Student: The target is bacterial holo-[acyl-carrier-protein] synthase: MIIGIGVDIIDIKSFTESFNKSKRFRQRVFTENEIAYCESKPNKFQHYAARFAAKEAVMKAIGTGWSKGIQWTQIETINNGKENQQLKNDKRDMNGGKPEIRLSGKTLERSKDMGVDNIHISLSHSETQVIAFVVLENHK

The starting nanobody, numbered sequentially along its chain, is: QVQLVESGGGLVQAGGSLRLSCAASGFDFDFAAMYWYRQAPGKEREWVAAISHFSGSTEYADSVKGRFTISRDNAKNTVYLQMNSLKPEDTAVYYCYVYNDDEYWGQGTQVTVSA

This is the structural model for those sequences.
């Protein structure tokens, strides 16, 4: 059963400009794993924007704003099993594997209260925009 | 230090319009969702509208949908609430709100809609 859907679209140029204006945004919003992944990419701002869009899509799917102790780093995009591989050696692996969402902290607690068993994510992009699409699922 | 300063409130006849502004400082405005709340005399503070970061997707309380528009100007660190087709029940103090590691509220601006 689908119990929540969230989508977010981010303009990469606008994101990059705002990212570069802020001294603390990177560390406040992204986990160390996310930073390491994005900094390994030649188009790093596209990957940062996609991870930020994923966090926003999850928040939209859960349904309340940022209140009640929810933090950006509690919503983490993880590349399944491919973080240790060189991406340049496999042209079919455009993002280092299938992305997944890992929740922690109060965000995880909130998802459990809603009955969330699985989180599905799809990330896509054009030259100018990224999109994140999230589905919250309950099997029971 | 986070600061939110509302302006643009006043007295208006029913059916009229007002535009509220919230000038924000002391945080990474472009990345923050911004909210409007209101509190009528003797009532609890209620959510009115929200605008997400950057390009600003919007959400509205049912009581104001189609009449109110939230917007943001990231160059000016300012959030707006355009209020059209005002009704006496819209009379309230309107507050700007942000979460930035903690909750922050403006001091509020009074909107009074006469019959």
């Amino acid at each position: 059963m689908i119990i929540g859907i969230g989508v977010d679209i981010i303009d990469i140029k606008s994101f990059t400009e705002s990212f570069n204006k802020s001294k603390r945004f990177r560390q406040r919003v992204f986990t160390e794993n996310e930073i390491a992944y994005c900094e390994s990419k030649p188009n790093k701002f596209q990957h940062y924007a996609a991870r930020f869009a994923a966090k926003e899509a999850v928040m939209k799917a859960i349904g309340t704003g940022w209140s009640k102790g929810i933090q950006w780093t509690q919503i983490e995009t993880i590349n399944n099993g491919k973080e240790n591989q060189q991406l340049k050696n496999d042209k079919r692996d455009m993002n280092g594997g299938k992305p997944e969402i890992r929740l922690s902290g109060k965000t995880l607690e909130r998802s459990k209260d809603m009955g969330v068993d699985n989180i599905h994510i799809s990330l896509s992009h054009s030259e100018t925009q990224v999109i994140a699409f999230v589905v919250l699922e309950n099997h029971k | 230090q986070v600061q939110l300063v509302e302006s643009g409130g006043g007295l208006v006849q029913a059916g009229g319009s007002l535009r509220l502004s919230c000038a924000a400082s002391g945080f990474d405005f472009d990345f923050a969702a911004m909210y409007w709340y209101r509190q009528a005399p003797g009532k609890e503070r209620e959510w009115v509208a929200a605008i997400s970061h950057f390009s600003g997707s919007t959400e509205y309380a049912d009581s104001v949908k189609g009449r109110f528009t939230i917007s943001r100007d990231n160059a000016k660190n300012t959030v707006y609430l355009q209020m059209n087709s005002l009704k006496p029940e819209d009379t309230a103090v309107y507050y700007c709100y942000v979460y930035n590691d903690d909750e922050y509220w403006g001091q509020g601006t009074q909107v009074t809609v006469s019959a």

Tutor: Every structure and binding outcome here comes from prediction, not measurement.

Student: What happens with the nanobody swaps F31K and S55N?

Tutor: They are predicted to impair binding, so the starting design remains the reference, our best so far. F31 nestles among target F15, S18, F19, F25 and F52, while binder S55 has no stable contact. The candidate cannot be placed reliably, probably because charged lysine suits that aromatic pocket poorly.

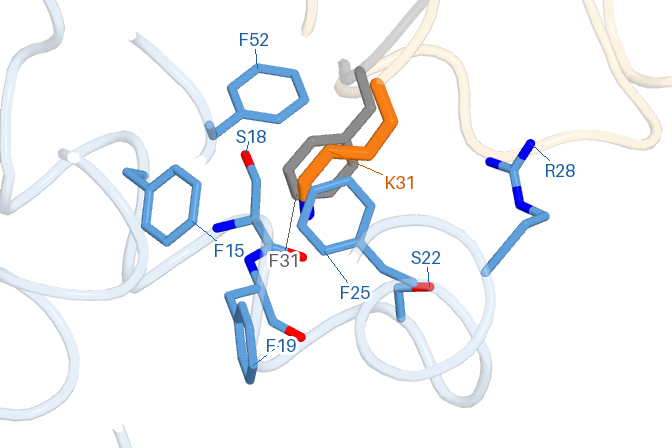
F31K laid onto the earlier pose near target F15, F19, F25 and F52, with the old side chain gray, the new orange and target residues blue. The close-ups each come from a single predicted structure, whose polar contacts are dashed; a bond that most other predictions lack is treated as absent in the text.

Student: What about D30R, Y35S and S52G?

Tutor: These are expected to hurt. Binder D30 hydrogen-bonds to target S18 and forms a salt bridge with K21; the other two only graze the target. No dependable pose emerges, perhaps because arginine puts a positive charge beside that lysine.

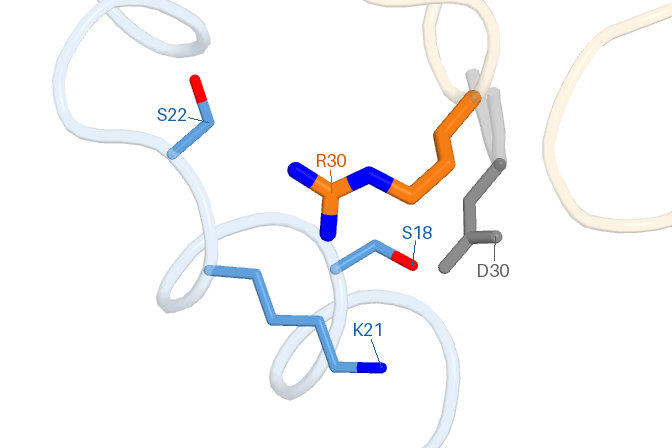
D30R beside target S18, K21 and S22.

Student: And N100D with D101N?

Tutor: The modelled interface improves, and this becomes the reference. Binder position 100 trades a hydrogen bond to target R28 for a salt bridge, while 101 goes from brushing R28 to resting against target Q71. The negative charge seems better placed at 100.

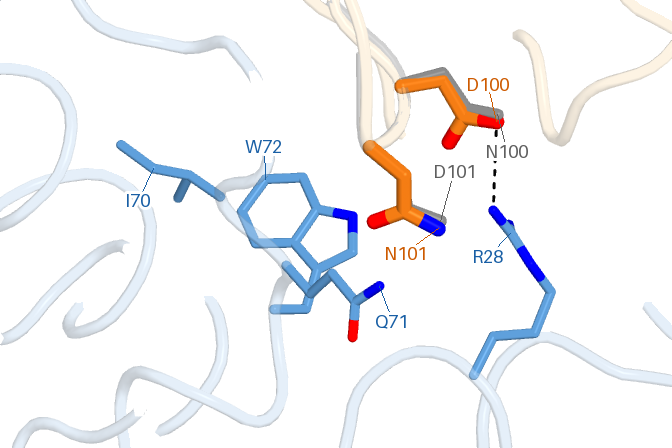
N100D and D101N near target R28 and Q71, with the old binder laid onto the new pose.

Student: How does Y99W fare?

Tutor: It is predicted to improve binding greatly, and is kept. Tyrosine touches target M59, S67 and I70, hydrogen-bonding to the backbone of the latter two. Tryptophan gives up those bonds but lies against target M59, W66, I70, Q71 and W72, and binder D100 gains a hydrogen bond to W72. The larger ring probably fills this mostly hydrophobic patch better.

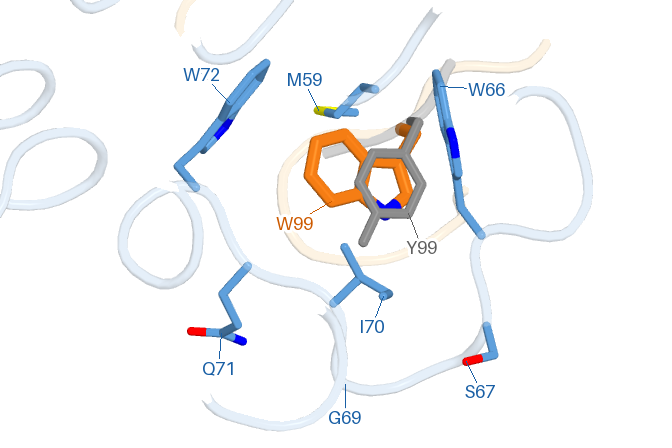
Y99W among target M59, W66, I70, Q71 and W72.

Student: What do F31I, D100T and N101G do?

Tutor: The modelled interface deteriorates sharply, leaving no trustworthy pose. Isoleucine takes the ring out of the aromatic pocket, threonine cannot form a salt bridge with target R28, and glycine removes the side chain lying against target Q71 and W72. Any of these could contribute.

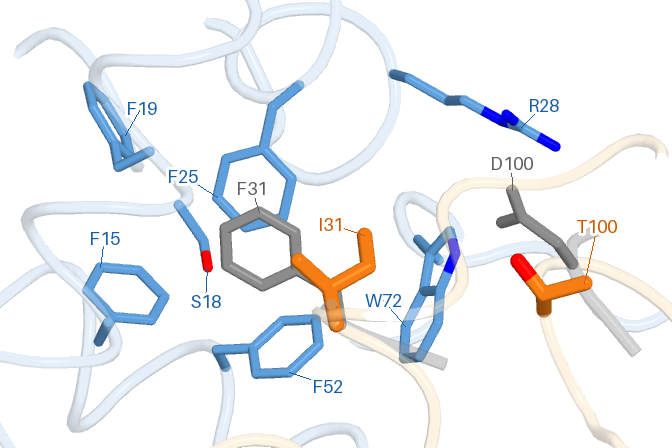
F31I and D100T with target F15, F25, R28, F52 and W72.

Student: Suppose the swaps are F31Q, Y35F and H53E?

Tutor: They are expected to hurt badly, and the binder's placement becomes uncertain. Glutamine brings a polar group to the target's phenylalanines. Binder H53 hydrogen-bonds to target D8 and contacts I10 and E56, so glutamate there may be repelled by both acids. Binder Y35 only skims target W66.

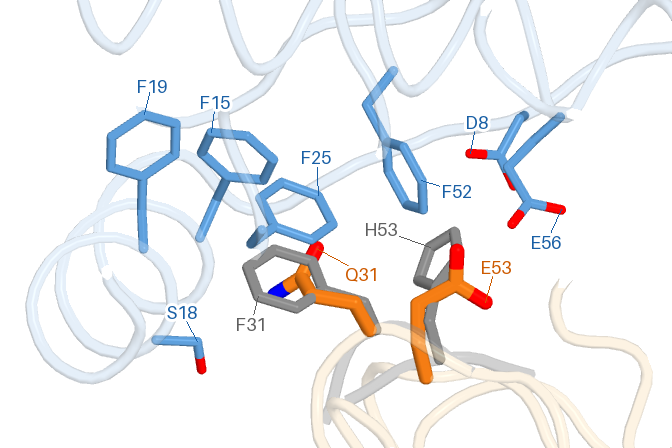
F31Q and H53E laid onto the earlier pose, near target D8, F15, F52 and E56.

Student: How about T58S, W99Y and N101D?

Tutor: This candidate is predicted to impair binding severely. Tyrosine settles along the target loop from S67 to I70, making backbone hydrogen bonds but losing tryptophan's contacts with M59, W66, Q71 and W72. Binder D101 pairs with target R28 instead of touching Q71 and W72, and binder position 58 stays uninvolved. The new polar contacts apparently cannot repay the losses around W72.

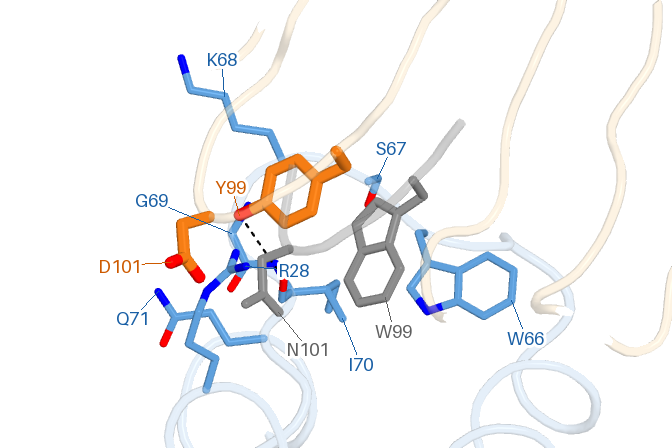
W99Y and N101D with target R28 and the stretch from W66 to Q71.

Student: What follows from F54L, W99S and D100E?

Tutor: The modelled interface deteriorates greatly, with no convincing arrangement. Binder F54 rests on target S14, F15 and S18, where leucine offers no flat ring. Serine can hardly cover tryptophan's patch, and glutamate keeps the charge but may overreach target R28. Their separate effects are unresolved.

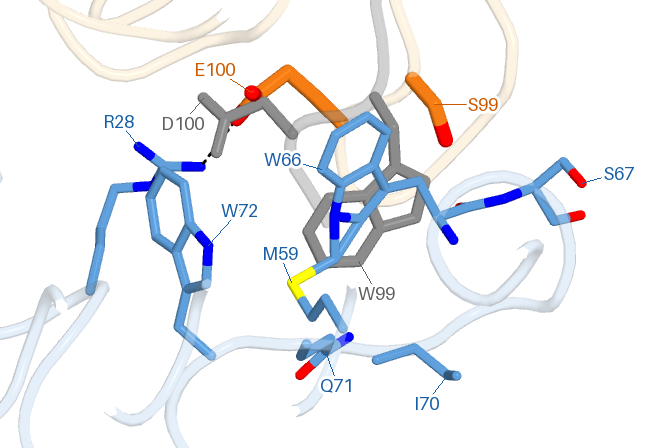
W99S and D100E near target R28, M59, W66 and W72.

Student: And Y35L with F54K?

Tutor: The pair is expected to hurt considerably, and yields no reliable pose. Since binder Y35 has little contact to lose, the likelier cause is a flexible, charged lysine replacing the ring against the target helix around F15.

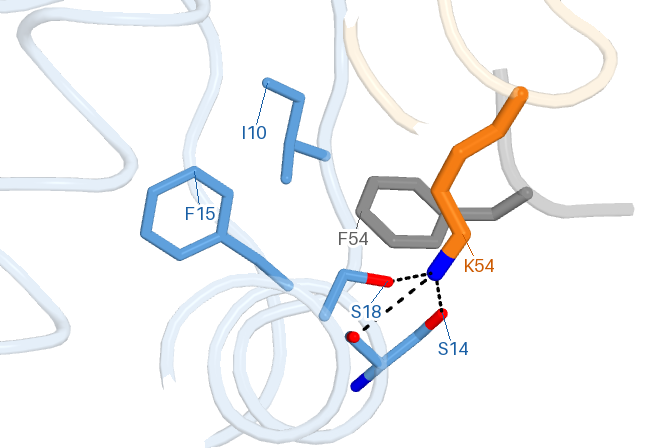
F54K beside target I10, S14, F15 and S18.

Student: What of D28P, F31M and Y35S?

Tutor: They are predicted to impair binding heavily, leaving the pose in doubt. Binder D28 hydrogen-bonds to target S22, touches F25 and pairs with R28; proline can supply neither polar interaction. Methionine is hydrophobic but may fit the aromatic pocket less well than phenylalanine. The swap at 35 affects only a glancing contact.

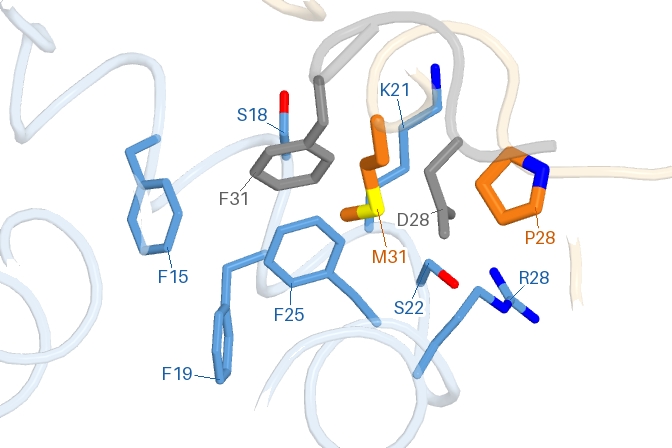
D28P and F31M near target F15, F19, S22, F25 and R28.

Student: How do F31W, W99F and E103Y turn out?

Tutor: The modelled interface deteriorates markedly, and no clear pose remains. Tryptophan may crowd the pocket around binder 31, while phenylalanine may underfill the patch around 99. Binder E103 merely brushes target W66. Keeping both main sites aromatic is not enough in this combination.

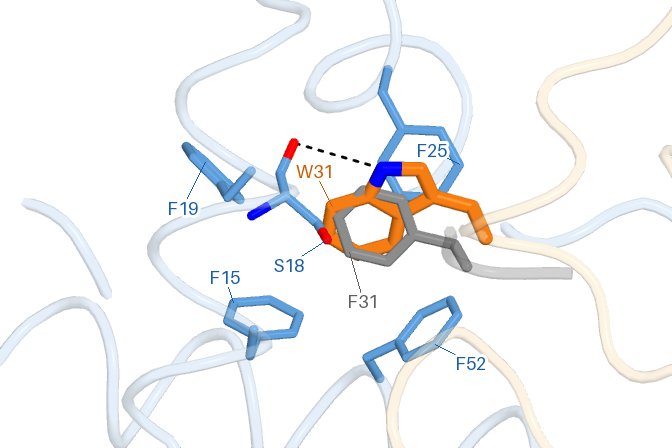
F31W among target F15, S18, F19, F25 and F52.

Student: What about S52G and S57G?

Tutor: These are expected to help, and both join the reference. Neither binder position touches the target consistently before or after, so contacts do not explain the gain. Glycine might let the CDR2 loop settle more comfortably.

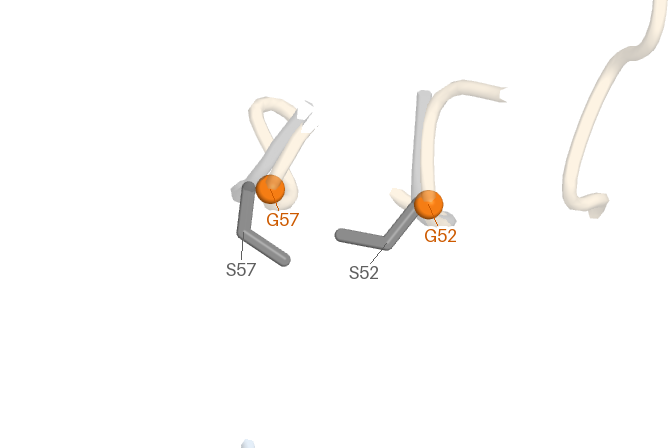
S52G and S57G, with no target residue close enough to draw.

Student: And F54W with D100N?

Tutor: They are predicted to impair binding substantially, with no credible placement. Neutral asparagine forfeits the salt bridge to target R28, and tryptophan may be too bulky where phenylalanine meets target S14, F15 and S18. Either or both could be responsible.

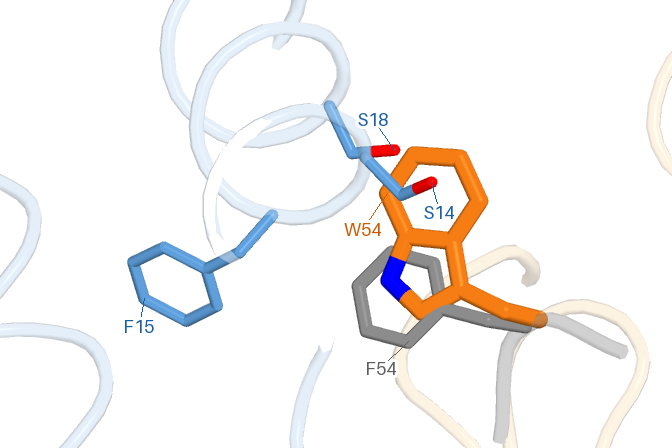
F54W laid onto the earlier pose beside target S14, F15 and S18.

Student: What happens with D28W, F54P and Y97L?

Tutor: The modelled interface deteriorates steeply. Binder W28 reaches widely into the aromatic pocket but loses the salt bridge to target R28, while binder F31 shifts from target F19 and F25 toward I10 and S14. Proline hardly reaches target S14, and leucine loses binder Y97's hydrogen bond to target S67. The new tryptophan seems to compete with F31 for the same space.

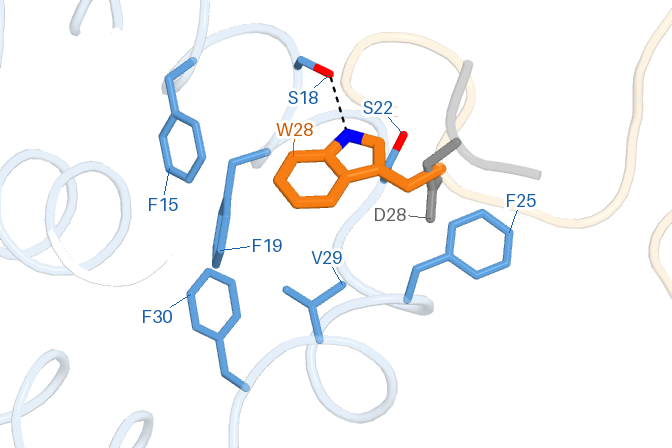
D28W among target F15, F19, F25, V29 and F30.

Student: How does a candidate with A32L, Y35R and D102G fare?

Tutor: It is predicted to improve binding and becomes the reference. None of these binder positions has a stable contact beforehand. Afterward L32 grazes target W72, R35 grazes target W66, and G102 still has none. Such faint contacts do not explain the gain.

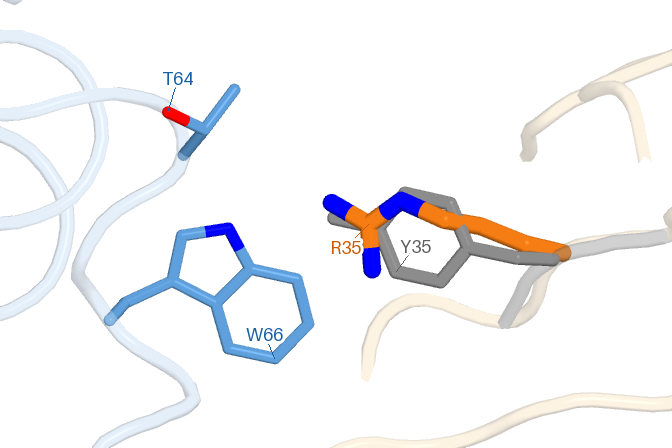
Y35R near target T64 and W66.

Student: Which design is best overall?

Tutor: That one, with predicted binding far better than at the start. It carries A32L, Y35R, S52G, S57G, Y99W, N100D, D101N and D102G: QVQLVESGGGLVQAGGSLRLSCAASGFDFDFLAMRWYRQAPGKEREWVAAIGHFSGGTEYADSVKGRFTISRDNAKNTVYLQMNSLKPEDTAVYYCYVWDNGEYWGQGTQVTVSA

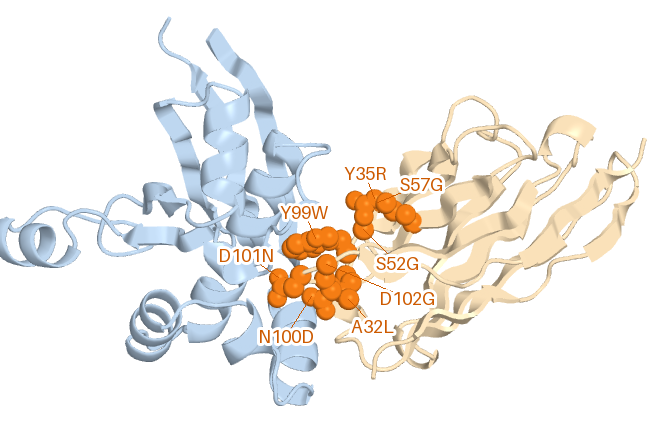
The final complex, target pale blue and binder pale orange, with side chains that differ from the start as orange spheres.

Student: So what does this target want from a binder?

Tutor: The predictions favor two aromatic anchors on the binder: phenylalanine at 31, among target F15, F19, F25 and F52, and tryptophan at 99, against target M59, W66, I70 and W72. Binder F54 adds a ring along the helix around target F15. Around these, they favor aspartates at binder 28 and 100 facing target R28, histidine at 53 beside target D8 and E56, and neutral asparagine at 101 against target Q71 and W72.

They disfavor candidates that put charged, polar or differently sized residues in place of those rings, remove the acids facing target R28, or add an acid near target D8 and E56. Only Y99W is assessed alone, so the other preferences are inferences from combined swaps.